# Mutating a minibinder against a Kiloniella PAS domain-containing protein

Target sequence: MFLSAQSDLTELEKYPRLRQSWQWYSDLCAKLGRIPARQDINPADIKFALGYELLVEINRESKNPRVRLIGVVTEEFFKLANGRHAGKDYDTFLTEESQIAASEKLTESLDQGQPIFGTATYTRKDGRRFGYVRIIFPLQSQNDEPEMVFLIFQDFTENEDREIGAQKEEAMKRWS

Starting binder: SDVSFVLEYDPRRGRVQIDAYDARGRRLGRFDAPDDSADARRFFAAYSASPEALLAYILEFDAR

Folding the sequences together gives this model.
Amino acid sequence: MFLSAQSDLTELEKYPRLRQSWQWYSDLCAKLGRIPARQDINPADIKFALGYELLVEINRESKNPRVRLIGVVTEEFFKLANGRHAGKDYDTFLTEESQIAASEKLTESLDQGQPIFGTATYTRKDGRRFGYVRIIFPLQSQNDEPEMVFLIFQDFTENEDREIGAQKEEAMKRWS
Amino acid sequence: SDVSFVLEYDPRRGRVQIDAYDARGRRLGRFDAPDDSADARRFFAAYSASPEALLAYILEFDAR
């Protein structure tokens, strides 16, 4: 769901970290007069989200995104524990279907120049499935750097709450 | 090069930590400081500048 829709803004209120992240990104866009580049992200402005972030380099040809920076909570949630985000490429820990689907959603955010809020589900190569709620923030490429997106995740320690359970089931159907 | 980073922030202790890893998952260096320190401000600046600047700063910090 693109965050420009009014129904998405109402749903976002259920996720305080994500709502605050959207406000931060919106304010930064307004200040810059454009979507941010990687260099415009100041982690001091997003202390509330540190540990829950993911910076991903896009490869449109291979559809195989690469992890460049990951918060420790996000790493644990992805079951990558202690630097075991092995090779940093999505195909090292996801099934091909999940890798491609994830790449397409990340690329959609870039193509639209708009954040995407919603649930997603991964299937690991070991067959384990898990779901999460996040925002994908598109970034502007600068200085010949690869295209990138910045994600902030909601904590799934509380993922059995009323809303996440319903969205998780629907997202799992989509990715299956 | 093929470096990735894992960031942890402990709001209760007010500390930020970041580890740099090579492609094989070997830790290259570690930064850890209070989030209101001069070292943290330099880390935030390096974080924004480039992955190479961030790695260089982490290695410099870790060598102290």

Every structure, gain, loss and neutral effect described here is computed, not measured.

## Leu7His

Q: Would the binder's Leu7His mutant outcompete the starting baseline?

A: No, it is predicted to lose badly. Leu7, on the binder's first strand, rests against target Leu50 and makes backbone hydrogen bonds with target Ile70 and Val72. The mutant has no reliable docking arrangement, perhaps because polar histidine suits that greasy contact poorly.

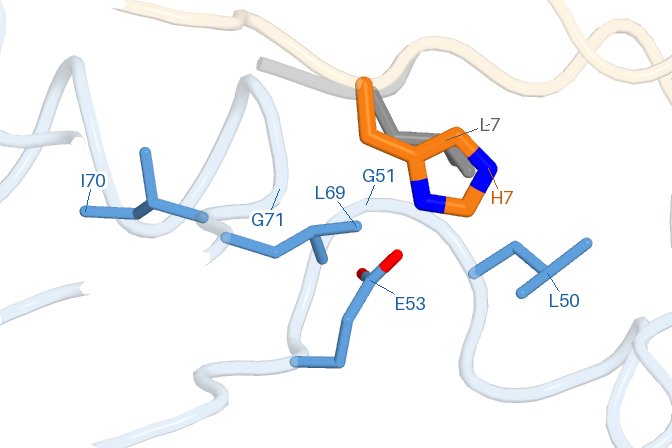
Leu7His near target Leu50 and Ile70, with the old side chain gray, the new one orange and target residues blue. Only one of the repeated predictions is pictured each time, with dashes for its possible hydrogen bonds; the discussion ignores those that don't recur across predictions.

## Val3Phe

Q: Is predicted binding worse or better with Val3Phe?

A: Neither; it is about the same, and Val3 stays. Both residues hydrogen-bond to target Arg68 through the strand backbone, which needs no particular side chain.

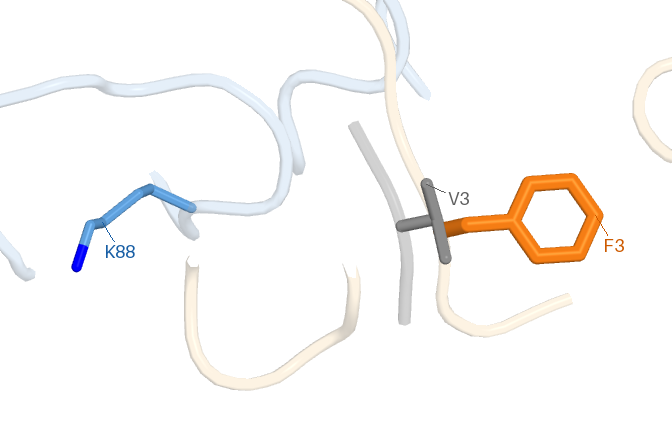
Val3Phe beside target Lys88.

## Val6Ile, Ala23Asp, Phe44Leu, Ser48Ala

Q: Would you expect these mutations to help the binder engage?

A: No, they are predicted to hinder it severely. In the baseline, Val6 touches target Ile70, Val72 and Glu75, while loop residue Ala23 has no lasting contact. On the binder's first helix, Phe44 meets target Pro43, Ala44 and Lys47, and Ser48 hydrogen-bonds to target Arg38 and Ile41. The mutant cannot be placed confidently, and no single culprit emerges.

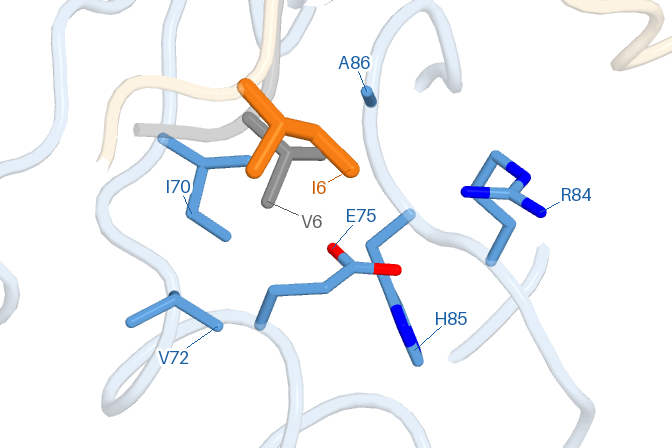
Val6Ile among target Ile70, Val72 and Glu75.

## Ser4Gln, Phe5Gln, Val6Trp, Ser48His

Q: Assume these mutations are introduced. Is binding predicted to drop?

A: Yes, steeply, leaving the bound arrangement uncertain. Binder Phe5 normally pairs its backbone with target Arg68 and Ile70 and leans on target Leu69. Losing its ring while enlarging both neighbours may upset that pairing, though His48 could also contribute.

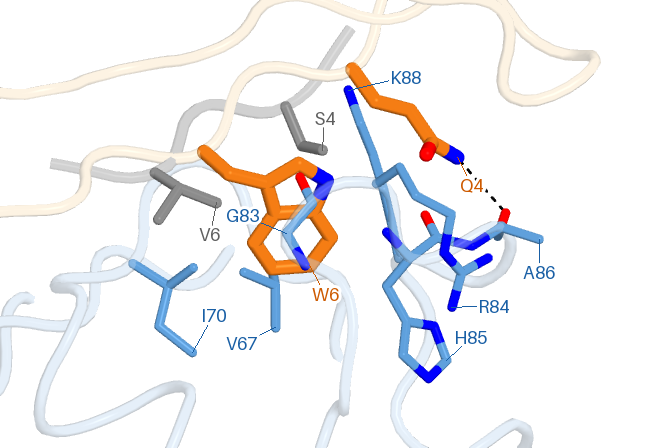
Val6Trp and Ser4Gln near target Val67, Ile70 and Ala86.

## Asp22Trp

Q: Is the Asp22Trp mutant expected to bind worse?

A: Yes, worse. Neither residue at this second-strand position makes a lasting target contact, but binder Asp2 loses its salt bridge to target Arg66, suggesting an indirect effect.

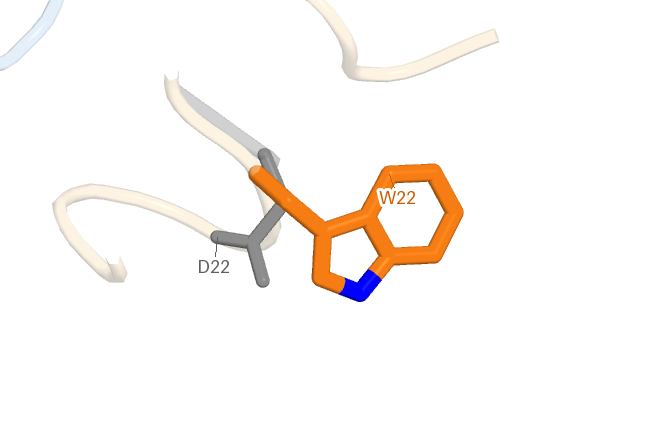
Asp22Trp, with no target residue close enough to draw.

## Val6Phe, Ile18Arg

Q: Would this double mutant outcompete the baseline?

A: No, it is predicted to fall far behind, with no dependable bound structure. Phenylalanine may crowd Val6's place against target Ile70, while arginine puts a charge where second-strand Ile18 grazes target Leu69. Either could be responsible.

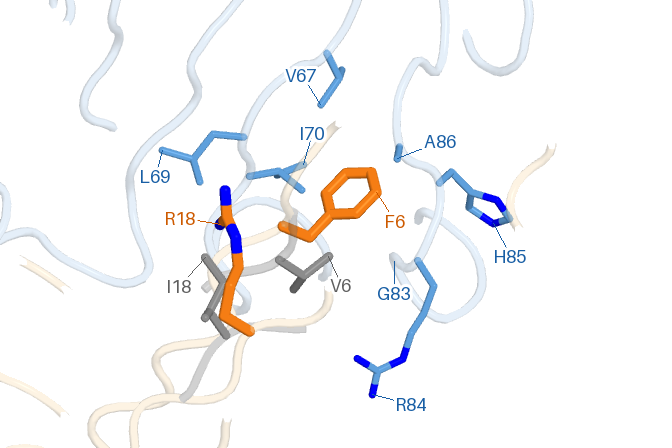
Val6Phe and Ile18Arg near target Leu69 and Ile70.

## Ala23Asp, Pro51Ser

Q: Is modelled binding worse or better with this pair?

A: Better, and both enter the baseline. Pro51, on the binder's second helix, only brushes target Arg38, whereas serine hydrogen-bonds to it. Binder Asp23 lightly touches target Lys88, and binder Ser48 trades its bond to target Arg38 for packing against target Gln39. Neither mutation can take sole credit.

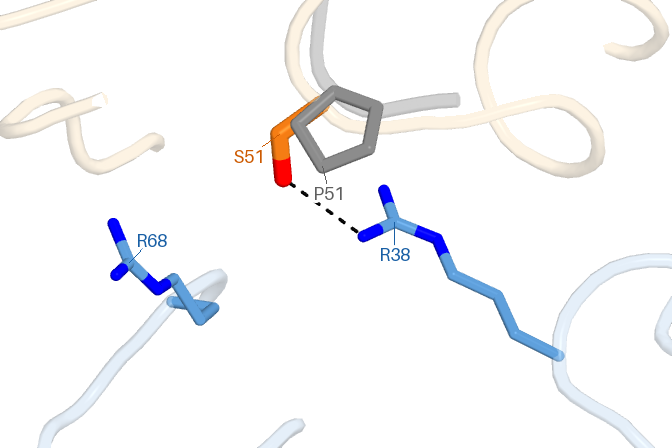
Pro51Ser beside target Arg38 and Arg68.

## Ser4Asn, Phe5His

Q: Would you expect these two mutations to help?

A: No, computed binding is far worse. Position 4 shifts its contact from target Arg68 to Ala86 and Gly87, and binder Val3 loses its bond to target Arg68. His5 keeps Phe5's contacts, although its more polar ring may suit target Leu69 less well.

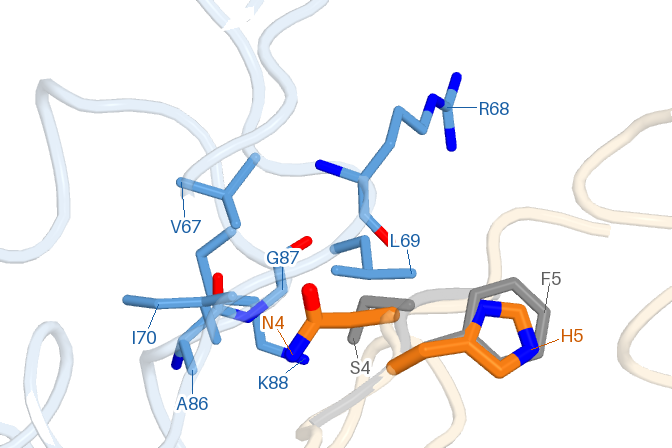
Ser4Asn and Phe5His near target Arg68, Leu69 and Ala86.

## Ser4Gln, Glu8Tyr

Q: Assume both are introduced. Is binding predicted to drop?

A: Yes, sharply. Gln4 keeps target Arg68 and adds Ala86 and Gly87; Tyr8 keeps target Val72 and adds Met172 and Trp175. Yet binder Val3 again loses its backbone bond, suggesting that extra packing cannot make up for a disturbed strand.

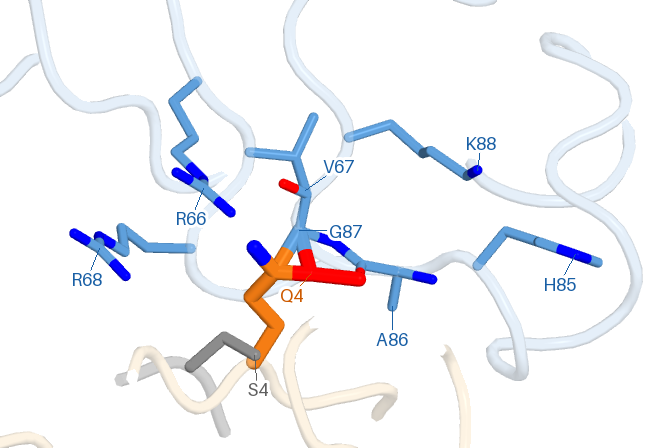
Ser4Gln near target Arg68, Ala86 and Gly87.

## Val3Ile, Phe5Ile, Glu8Phe, Ser51Arg

Q: Is this mutant expected to bind worse?

A: Yes, much worse, and its placement is unreliable. Three first-strand side chains change together, and arginine at 51 may be repelled by serine's partner, target Arg38. These effects cannot be separated.

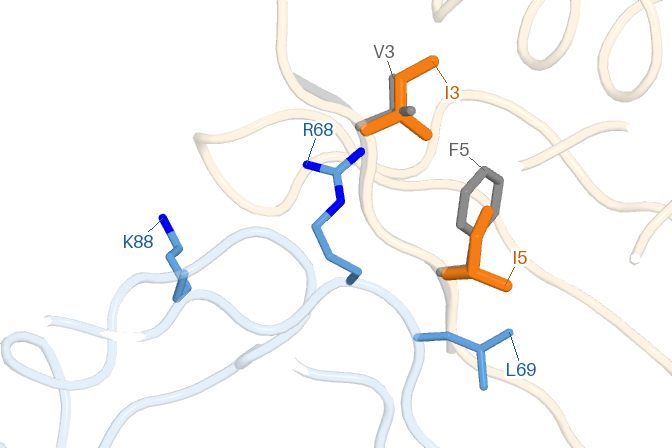
Phe5Ile and Val3Ile near target Arg68, Leu69 and Lys88.

## Leu7Asp

Q: Would Leu7Asp outcompete the baseline?

A: No, it is predicted to lose heavily. Asp7 keeps the backbone pairing and adds a hydrogen bond to the backbone of target Gly51. However, it gives up packing against target Leu50 and sits near target Glu53. Lost hydrophobic contact and repulsion between negative charges probably outweigh the new bond.

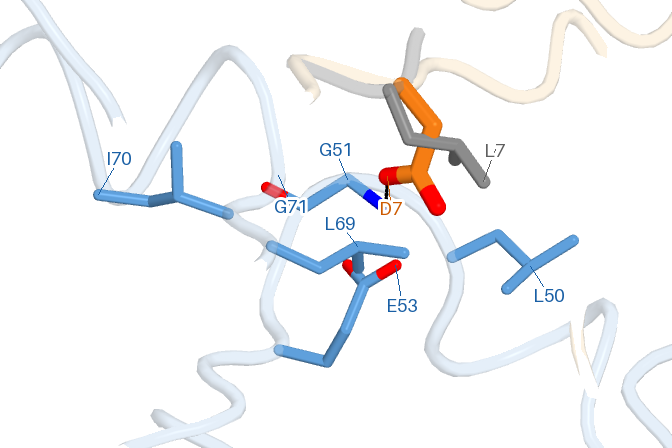
Leu7Asp beside target Leu50, Gly51 and Glu53.

## Glu8Asp, Ser48Arg

Q: Is predicted binding worse or better with this pair?

A: Worse. Asp8 still touches target Val72. Arg48 lies against target Gln39 and Asn42 and bonds to the Gln39 backbone, but lacks serine's bond to target Ile41. A small side chain may fit this spot better, though Asp8 could share the blame.

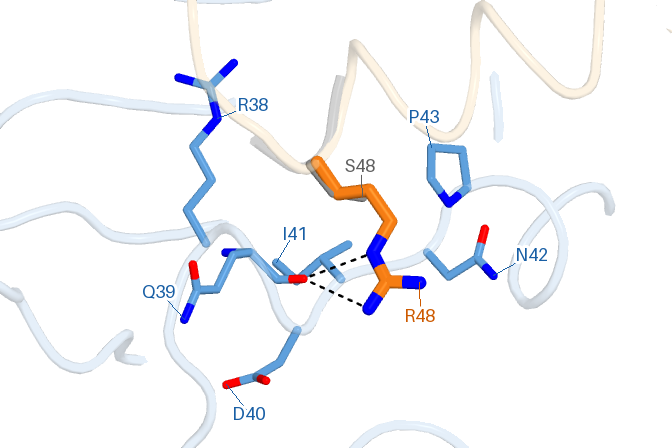
Ser48Arg near target Gln39, Ile41 and Asn42.

## Leu7Phe, Glu8Lys, Arg24Lys, Ser48Val

Q: Would you expect this combination to help?

A: No, predicted binding is far weaker, with no trustworthy complex. Phenylalanine may be too bulky beside target Leu50, and valine lacks serine's hydroxyl for bonding to target Ile41. The two lysines' roles are unresolved.

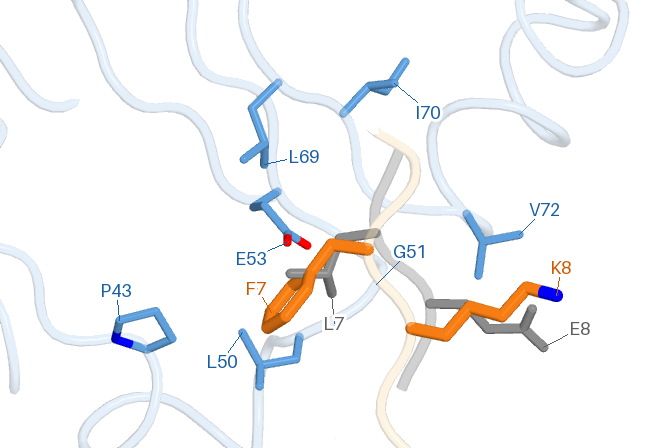
Leu7Phe and Glu8Lys near target Leu50 and Val72.

## Tyr21Trp, Tyr47Arg

Q: Suppose both mutations are made. Is binding predicted to drop?

A: Yes, greatly, and no convincing docked structure remains. Binder Tyr21 has no persistent contact in this baseline, but first-helix Tyr47 nestles against target Pro43 and Leu69. Putting a charge on that nonpolar patch is a plausible, unproven cause.

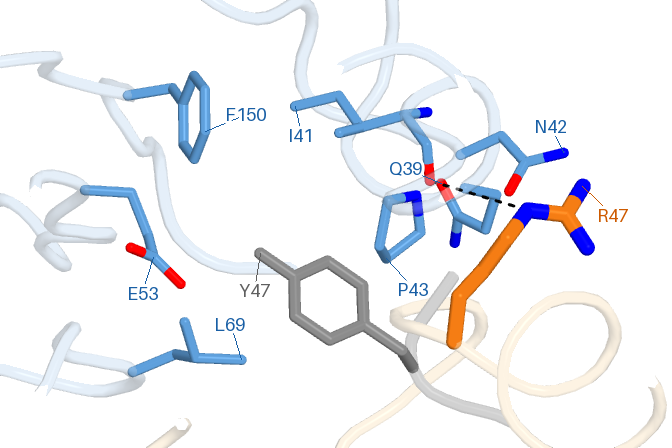
Tyr47Arg near target Pro43, Leu69 and Phe150.

## Phe5Tyr, Leu7Ser

Q: Is this mutant expected to bind worse?

A: Yes, worse. Tyr5 retains Phe5's contacts, while Ser7 exchanges packing against target Leu50 for a hydrogen bond to target Glu53. Binder Val3, Ser48 and Ser51 also lose interactions. Again, a polar bond seems a poor substitute for leucine's packing, though Tyr5 may contribute.

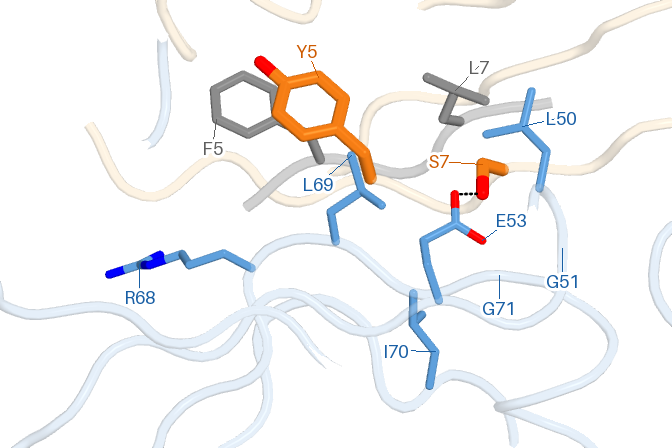
Leu7Ser and Phe5Tyr near target Leu50, Glu53 and Leu69.

## Val3Phe

Q: Would Val3Phe outcompete the baseline now carrying Asp23 and Ser51?

A: Yes, it is predicted to, and it is kept. Phe3 preserves the backbone bond to target Arg68, and binder Ser51 now also packs against that arginine. This mutation is neutral in the starting design, so its benefit appears to depend on context.

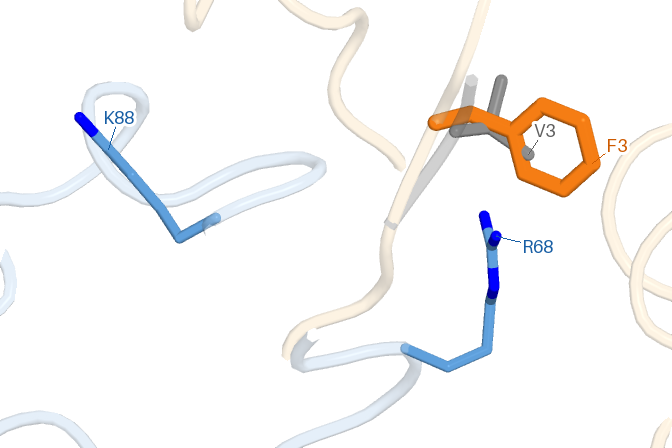
Val3Phe beside target Arg68 and Lys88.

## Glu60Asp

Q: Is computed binding worse or better with Glu60Asp?

A: Neither; it is essentially level, and the baseline stands. This second-helix position stays acidic and makes no stable target contact either way.

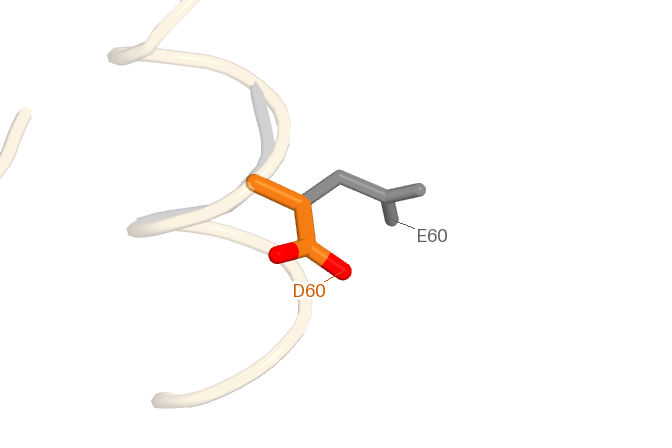
Glu60Asp, with no target residue near enough to show.

## Glu8Arg, Arg24Asp, Phe43Leu, Glu60Asp

Q: Would you expect these mutations to help?

A: Yes, predicted binding improves, and all four are kept. Arg8 retains target Val72 and reaches target Trp175, whose aromatic ring can suit a long, positive side chain. Positions 24, 43 and 60 have no lasting contacts, but binder Asp23 gains a salt bridge to target Arg66. Glu60Asp alone is neutral, and the other contributions are not isolated.

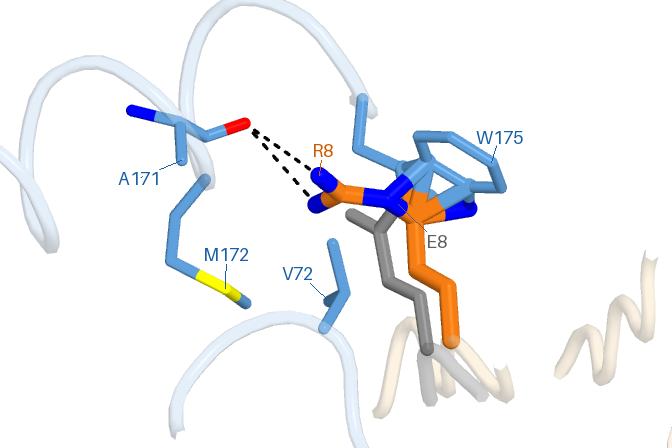
Glu8Arg near target Val72, Met172 and Trp175.

## Val3Phe, Glu8Arg, Ala23Asp, Arg24Asp, Phe43Leu, Pro51Ser and Glu60Asp together

The best design carries these mutations and is predicted to bind far better than the start, with a confidently modelled interface.

Final binder: SDFSFVLRYDPRRGRVQIDAYDDDGRRLGRFDAPDDSADARRLFAAYSASSEALLAYILDFDAR

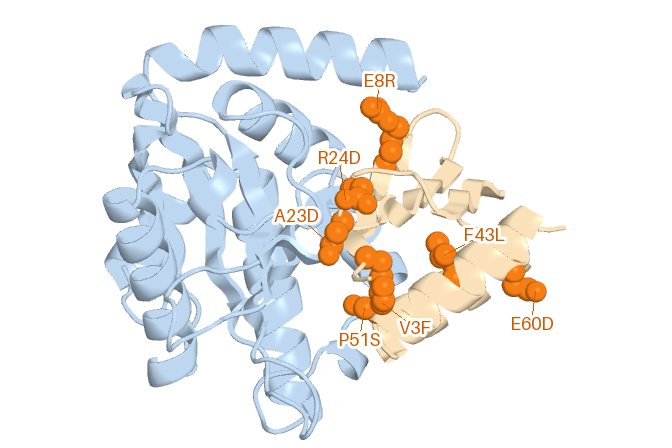
The final complex, with the target pale blue, the binder pale orange and mutated side chains as orange spheres.

The predictions favor a binder strand whose backbone pairs with target Arg68, Ile70 and Val72. Its side chains work best as phenylalanine at 3 and 5, small serine at 4, compact valine at 6 and leucine at 7, with positions 5 and 7 covering nonpolar target Leu69 and Leu50. Arginine at 8 reaches target Trp175, though its benefit is seen only in combination.

On the binder's helices, they favor aromatic Phe44 and Tyr47 around target Pro43, and small hydrogen-bonding serines at 48 and 51 for target Ile41 and Arg38. Acidic binder loop residues Asp2, Asp23 and Asp35 complement the target's Arg66, Arg68 and Lys47, while binder Tyr9 rests against target Lys47 and Leu50.

The clearest thing to avoid is a polar or charged residue at binder position 7. Combined mutants also argue, less directly, against enlarging positions 4, 6 or 48 and against replacing Phe5 or Tyr47.